# Nanobody designs against a RelE/ParE family toxin

The target was a type II toxin-antitoxin system RelE/ParE family toxin from Inhella sp.

Target sequence: MSSAQGGFQVSYTRQAQDDLLRLYDFLLARARHSEDLARAQEVIDQLREHVERRLSQTPHLYRHPLGNPHLRELVVAAPGAGYVALYDITDSRKVTVIAVRHQLEDDYL

Starting nanobody, numbered sequentially along its chain: DVQLQESGGGLVQAGGSLRLSCAASGSISDLLAIGWWRQAPGKEREFVARIQSDGRTRLADSVKGRFTISIDSAENTLALQMNRLKPEDTAVYYCFAISWRLYWGQGTQVTVSS

Folding the sequences together gives this model.
Amino acid sequence: MSSAQGGFQVSYTRQAQDDLLRLYDFLLARARHSEDLARAQEVIDQLREHVERRLSQTPHLYRHPLGNPHLRELVVAAPGAGYVALYDITDSRKVTVIAVRHQLEDDYL
Amino acid sequence: DVQLQESGGGLVQAGGSLRLSCAASGSISDLLAIGWWRQAPGKEREFVARIQSDGRTRLADSVKGRFTISIDSAENTLALQMNRLKPEDTAVYYCFAISWRLYWGQGTQVTVSS
């Protein structure tokens, strides 16, 4: 379900999907107990919820990366970690997430 | 929600083979990834293998060369062929799937006797 009230449908590129799988790999590789699995899911749920809620409603609000007027970044702060979603507004009703990275990284995941 | 049901676990002697299956309630082609984790008593869950939506696979180093992961698109099932089993492979094997959420099956016991 990528559509929400407020006008924009949010979708994900293959690169963004691969970035999310790498994030799952990272979180699950450190899981020792069932509570760690729940925390990994909670991190991903929060990331997804913030990205989809923000980008379905106010995608024009967030900044361009340097030198590319078609690309924008959404920062998602979370306890112990932050993430950045790179996206494009492809038309009046559609937003495409292109990549996801940790806030402290220079490159996308 | 995706529901996952494992089957094919059991008792086998070291050196033997087993084939695990995982049936999914939705089309496997709609998932980002599907695969297996395992957990031995008193230990952390350990990654075993997965297939991504584009067909790429990843296996844990401890099982490379012995285990093969595959999808039967016609049956909408995931399979794990386990060969040359060792006592260290004894665990509950969980099917898992990713479509933004993590989904887990109930697990199937694999016991490898020495």
């Amino acid at each position: 379900m990528s559509s929400a009230q407020g006008g924009f449908q949010v979708s994900y590129t293959r690169q963004a999907q691969d970035d999310l799988l790498r994030l799952y790999d990272f979180l699950l590789a450190r899981a020792r107990h069932s509570e760690d699995l729940a925390r990994a899911q909670e991190v991903i749920d929060q990331l997804r919820e913030h990205v989809e809620r923000r980008l379905s409603q106010t995608p024009h609000l967030y900044r361009h990366p340097l030198g590319n007027p078609h690309l924008r970044e959404l920062v998602v702060a979370a306890p112990g970690a932050g993430y950045v979603a790179l996206y494009d507004i492809t038309d009046s009703r559609k937003v495409t997430v292109i990549a996801v990275r940790h806030q402290l990284e220079d490159d996308y995941l | 929600d995706v529901q996952l049901q494992e089957s094919g676990g059991g008792l086998v002697q070291a050196g033997g083979s087993l084939r695990l299956s995982c049936a999914a309630s939705g089309s496997i082609s709609d998932l980002l990834a599907i695969g297996w984790w395992r957990q031995a008593p008193g230990k952390e869950r350990e990654f075993v293998a997965r297939i991504q939506s584009d067909g790429r696979t990843r296996l844990a180093d401890s099982v490379k060369g012995r285990f093969t992961i595959s999808i039967d698109s016609a049956e909408n099932t995931l399979a794990l062929q386990m060969n040359r089993l060792k006592p260290e492979d004894t665990a509950v094997y969980y099917c898992f799937a990713i479509s933004w959420r993590l989904y887990w099956g109930q697990g199937t016991q694999v016991t490898v006797s020495s």

All structures and binding effects described here were computed, and none was measured.

## CDR3 and the neighboring loops

Design 1, with the binder swaps R101K/L102I, likely disfavored complex formation relative to the start. Like the arginine it replaced, binder K101 only grazed the target. Binder I102 kept the leucine's contacts with target Y24 and L28 and its backbone hydrogen bond to target Q41, and added packing against Q41. These contacts did not explain the decline, and the starting design stayed in place.

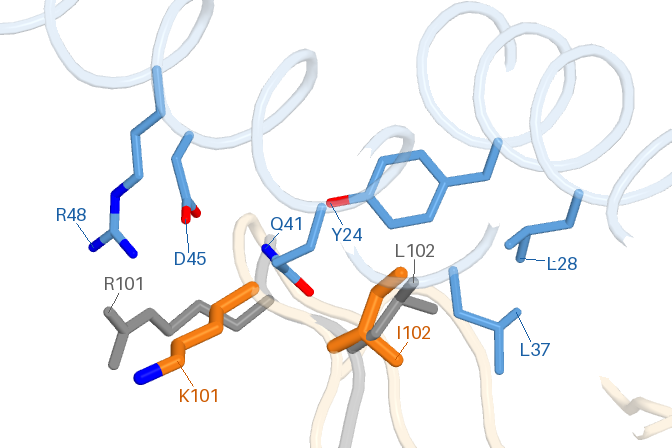
R101K/L102I, with old side chains in gray, new ones in orange, and target Y24, L28, L37, Q41, D45 and R48 in blue. The close-ups each come from a single predicted structure, whose polar contacts are dashed; the discussion ignores those that don't recur across predictions.

In design 2, L31F/I34M/R101K seemed highly unfavorable to predicted binding when placed in the starting sequence. The variant could not be positioned reliably on the target. Binder L31 and I34 had made no steady contacts and R101 only faint ones, so the old interface offered no explanation for so large a loss.

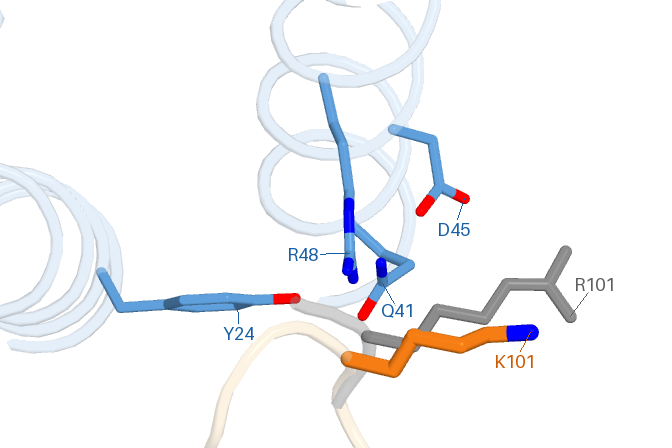
R101K beside target Y24, Q41, D45 and R48.

In design 3, the S53D/R101K variant, the predicted bond with the target was stronger than at the start. Binder S53 had only brushed target R14 and Q17, whereas D53 formed a salt bridge with R14. Binder K101 remained marginal, and framework Q39 gained a hydrogen bond to the backbone of target R32. A second carboxylate next to binder D54 plausibly suited the positive charge of target R14, although neither swap was tested alone. Both were carried forward.

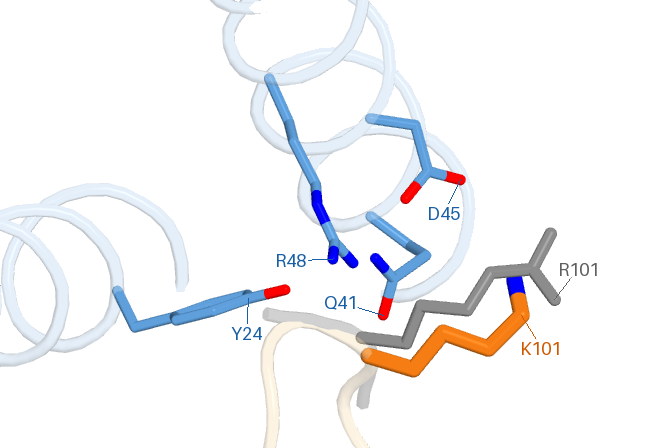
R101K with target Y24, Q41, D45 and R48 around it.

## CDR2 and target R14, D18 and D25

Design 4, R56Y/I98M, likely hindered complex formation compared with the best design so far, and was dropped. Binder R56 had formed a salt bridge with target D18 while lying close to the like charge of target R14. Tyrosine made no steady contact, and binder D54 stopped packing against R14. Binder M98 met target L21 and Y24 as isoleucine had, while binder W100 and K101 gained contacts with target Q41. Losing the salt bridge may have outweighed these gains and the relief of repulsion.

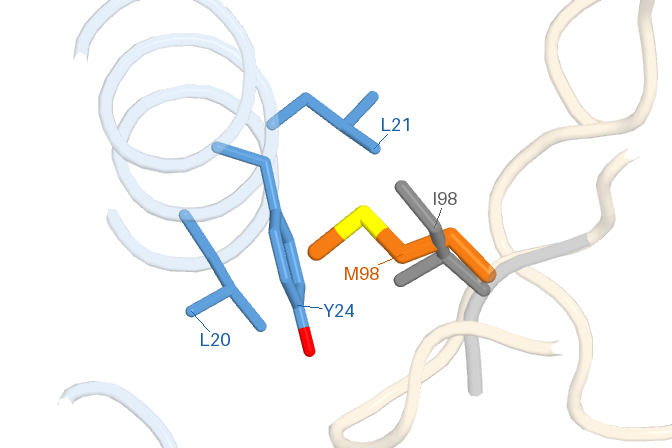
I98M near target L20, L21 and Y24.

Placed in the best design so far, R50K/R56L/L102G (design 5) appeared very damaging to modelled binding, and no dependable complex emerged. Binder R50 and R56 had paired with target D25 and D18 respectively, and binder L102 had rested against target Y24 and L28. Leucine cannot form a salt bridge and glycine has no side chain to pack, so both charged and hydrophobic contacts may have suffered.

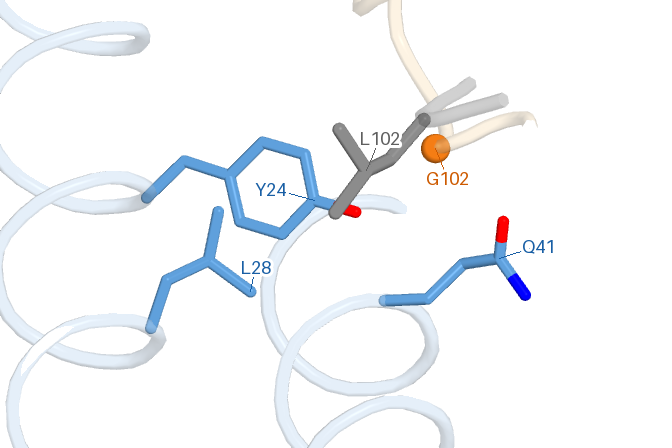
L102G alongside target Y24, L28 and Q41.

With D53R/R58S, design 6 had a far weaker computed bond with the target than the best design so far, and its placement was uncertain. Binder D53 had paired with target R14, and binder R58 with target D25. One swap probably turned attraction into repulsion, while the other removed a complementary charge.

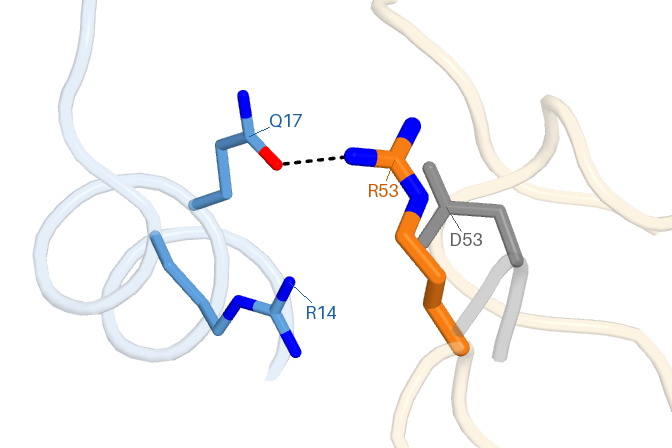
D53R next to target R14 and Q17.

Design 7, A33D/D54L/I98V, likely disfavored complex formation severely, and gave no trustworthy arrangement. Binder A33 and I98 had both touched target L21, and binder D54 had formed a salt bridge with target R14. The swaps put a charge at a hydrophobic contact, took one from an ion pair and shortened a packing side chain, any of which could have been costly. Design 3 remained the best design so far.

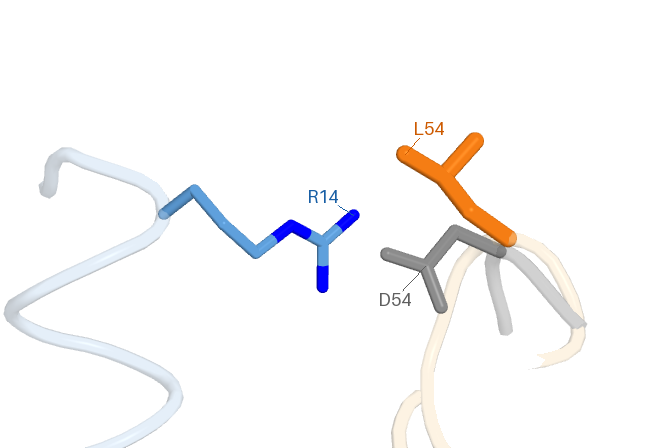
D54L near target R14, with the variant laid onto the earlier design's pose.

## The loops around target L21 and Y24

In design 8, L31F/T57I/L102I seemed favorable to predicted binding when added to the best design so far. Binder positions 31 and 57 had no steady target contact before or after. Binder I102 kept the packing against target Y24 and the backbone hydrogen bond to target Q41, lost the packing against target L28, and added a backbone hydrogen bond to Y24. Elsewhere, binder L32 gained contact with target L21, and binder K101 with Q41. The loops may have settled more snugly, but no single swap could be credited. All three were carried forward.

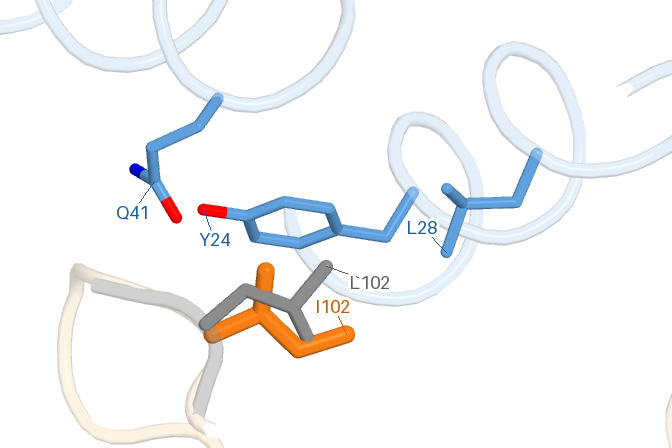
L102I among target Y24, L28 and Q41.

In design 9, the R50F/D53Y variant, the modelled bond was far weaker than in the best design so far, with no convincing fit to the target. Binder R50 had lain against target L21 while pairing with target D25, and binder D53 had paired with target R14. Neutral aromatic rings could replace neither salt bridge, a plausible reason for the loss.

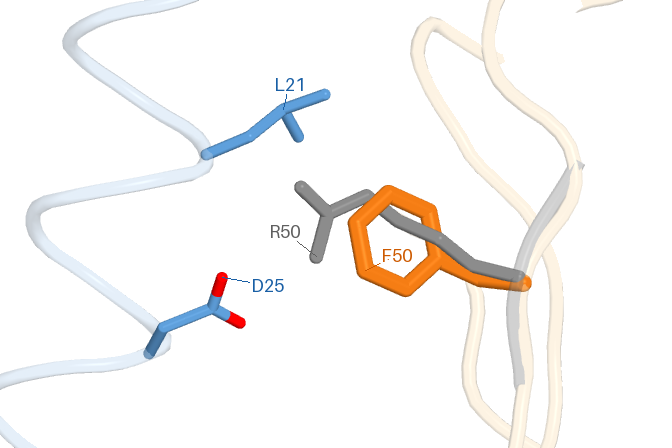
R50F by target L21 and D25, with the variant overlaid on the earlier design's pose.

Design 10, L32F/R58V/W100L, likely worked strongly against complex formation, and its binding geometry was unresolved. Binder W100 had nestled among target Y12, L20, I44 and R48, a space that leucine would probably underfill. Valine also removed the charge that binder R58 had offered target D25, and phenylalanine added bulk where binder L32 had met target Q17 and L21.

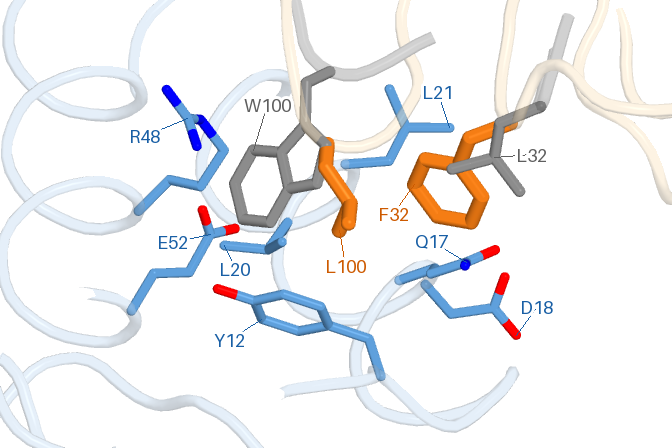
W100L and L32F with target Y12, Q17, L20, L21 and R48.

It seemed that I28V/K101R/I102L (design 11), placed in the best design so far, was about neutral for predicted binding. Binder position 28 had no steady contact either way. Binder R101 touched target Q41 and formed a salt bridge with target D45, as K101 by then did, and binder L102 reproduced the isoleucine's contacts. Framework W37 lost its contact with target D25. The conservative alternatives at 101 and 102 looked interchangeable in this background, and design 8 was retained.

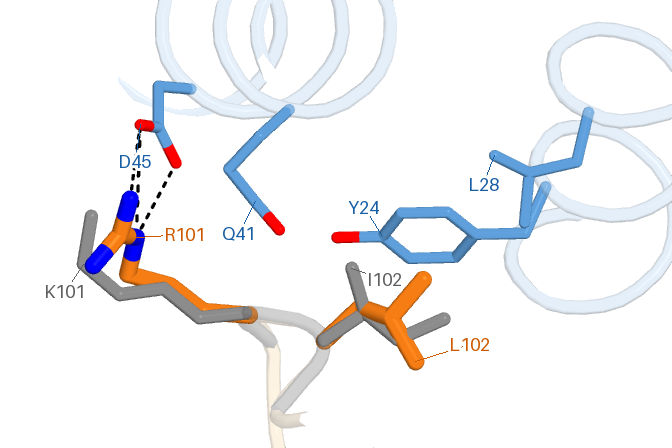
I102L and K101R facing target Y24, L28, Q41 and D45.

With I98N/S99I, design 12 was predicted to hold the target far more weakly than the best design so far, and it found no reliable orientation. Binder I98 had covered target L21 and Y24, a surface that polar asparagine would probably suit poorly. Binder S99 had only skimmed target L20, but a branched residue there may have crowded the loop.

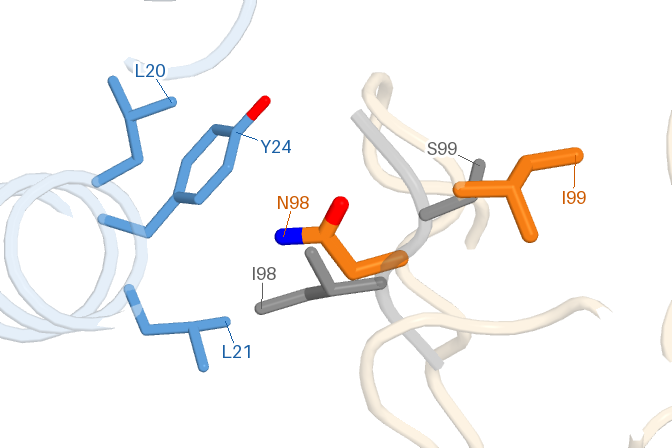
I98N/S99I close to target L20, L21 and Y24.

Design 13, L32F/R50F, likely made complex formation much less favorable, and its new contacts could not be established. Binder L32 and R50 had both touched target L21. Two rigid rings may have fitted badly around that leucine, and phenylalanine could not keep the arginine's salt bridge to target D25.

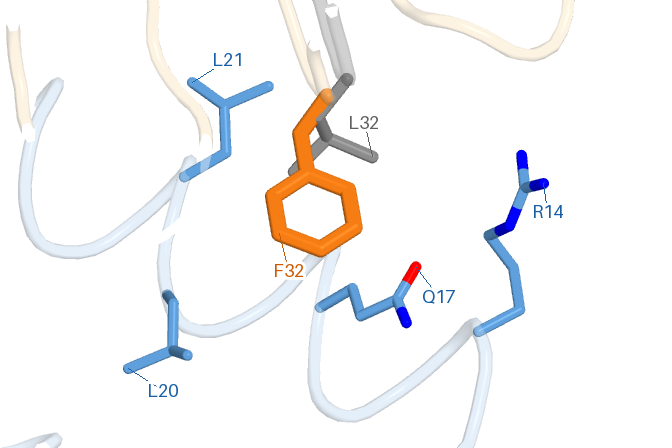
L32F amid target R14, Q17, L20 and L21.

## Charged edges and hydrophobic center

In design 14, D53K/R56K/I98M appeared strongly unfavorable to computed binding when introduced into the best design so far. No credible complex resulted. Lysine kept the charge with which binder R56 had met target D18, and methionine at 98 had preserved the local packing in design 4. The charge reversal facing target R14 was therefore a natural suspect, though it was not isolated.

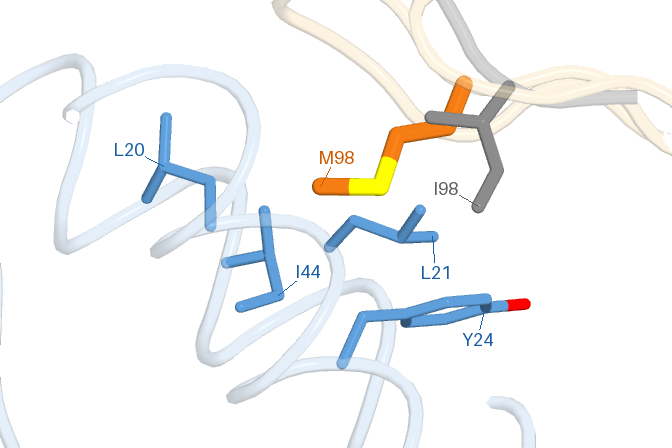
I98M beside target L20, L21, Y24 and I44.

In design 15, the R56K/I98F/K101S variant, the expected bond was much weaker than in the best design so far, and the binder's position was in doubt. Serine could not maintain the salt bridge from binder K101 to target D45. Phenylalanine may also have been too bulky against target L21 and Y24, and lysine may have reached target D18 less well than arginine.

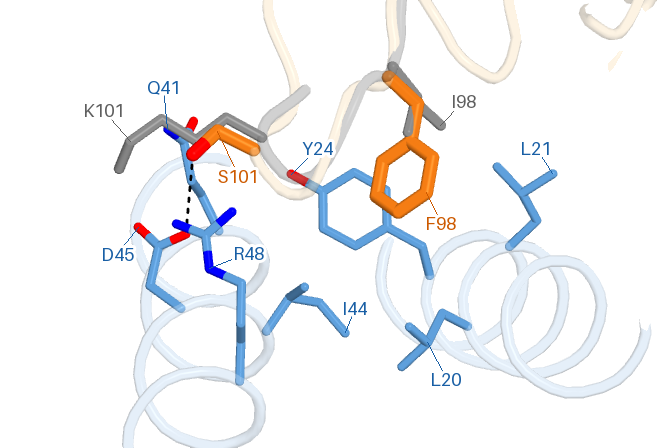
I98F and K101S with target L21, Y24, Q41 and D45.

Design 16, D53T/S99W/I102K, likely impeded complex formation greatly, leaving no well-defined binding mode. Threonine removed a negative charge facing target R14. Tryptophan added considerable bulk where binder S99 had lightly touched target L20, and lysine brought a charge to the nonpolar contact with target Y24. Each was a plausible contributor.

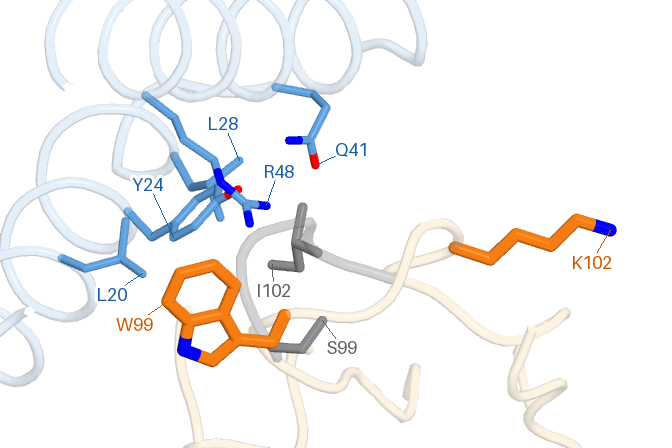
I102K and S99W near target L20, Y24, L28 and Q41, with the variant laid onto the earlier design's pose.

Placed in the best design so far, D53R/K101R (design 17) seemed highly detrimental to predicted binding, and the complex could not be modelled with confidence. Arginine at binder position 101 had kept the salt bridge to target D45 in design 11. Suspicion thus fell mainly on D53R, which replaced an acidic partner of target R14 with another positive charge.

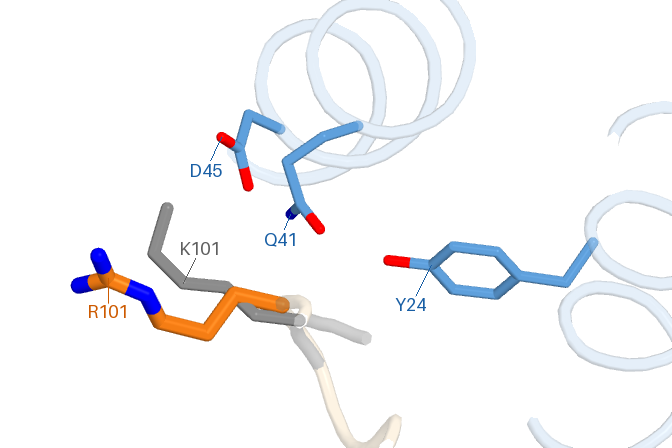
K101R alongside target Y24, Q41 and D45.

With L32W/R50L/D54Q, design 18 had a far weaker modelled bond than the best design so far and no secure placement. Binder R50 and D54 both lost the charges behind their salt bridges, to target D25 and R14 respectively. Tryptophan may additionally have overfilled the space that binder L32 had occupied by target Q17 and L21.

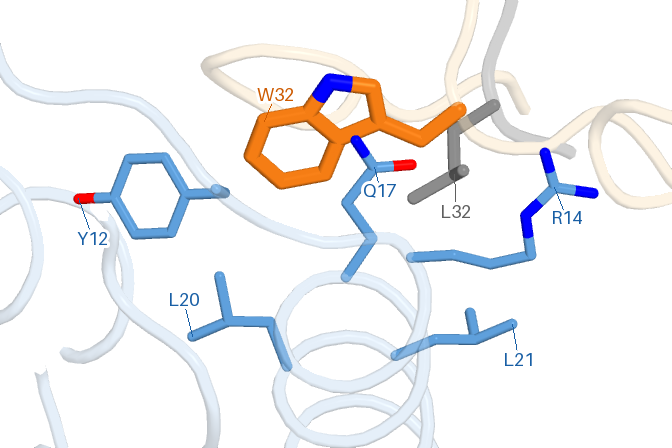
L32W among target Y12, R14, Q17, L20 and L21.

Design 19, R50K/W100G, likely disfavored complex formation by a wide margin, and yielded no interface that could be trusted. Glycine removed the entire indole that had contacted target Y12, L20, I44 and R48, and may have loosened CDR3. Lysine kept the positive charge facing target D25, but perhaps not arginine's hydrogen-bonding geometry.

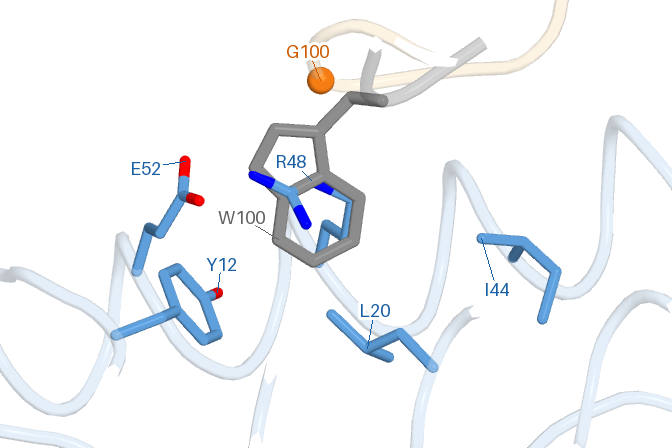
W100G with target Y12, L20, I44, R48 and E52.

## The interface as a whole

The overall best was design 8, which carried L31F/S53D/T57I/R101K/L102I. Its predicted binding was far better than that of the start, and its modelled interface was of moderate confidence.

Final sequence: DVQLQESGGGLVQAGGSLRLSCAASGSISDFLAIGWWRQAPGKEREFVARIQDDGRIRLADSVKGRFTISIDSAENTLALQMNRLKPEDTAVYYCFAISWKIYWGQGTQVTVSS

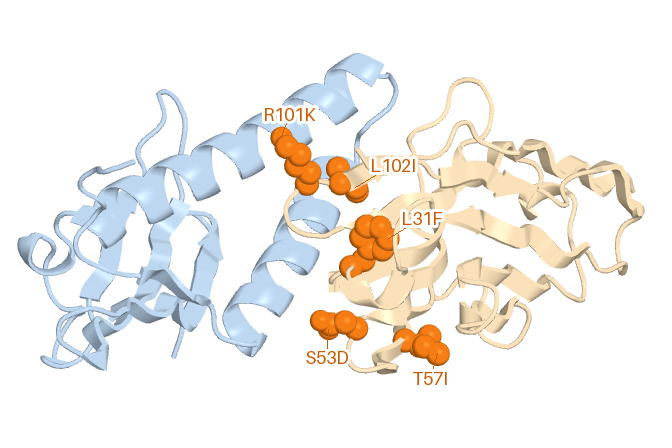
The final complex, with the target in pale blue, the binder in pale orange and side chains that differ from the start as orange spheres.

The predictions favored a binder that covered the target's helical hydrophobic surface with well-sized side chains. Binder W100 supplied a large aromatic ring among target Y12, L20, I44 and R48. Aliphatic binder residues L32 and I98, with small A33, gathered around target L21, and isoleucine or leucine at binder position 102 lay against target Y24. Framework W37 and W104 extended this cover to target L28, while framework Q39, G42, E44 and R45 made polar contacts with the target loop from R30 to R32.

Around this center, the predictions favored complementary charges: acidic binder D53 and D54 for target R14, binder R56 for target D18, binder R50 and R58 for target D25, and lysine or arginine at binder position 101 for target D45.

They argued against a positive charge at binder position 53, neutralizing the CDR2 salt bridges, shrinking W100, enlarging L32 or S99, and putting polar or charged side chains at binder positions 33, 98 or 102. Since every design combined swaps, these preferences for individual positions remained inferences.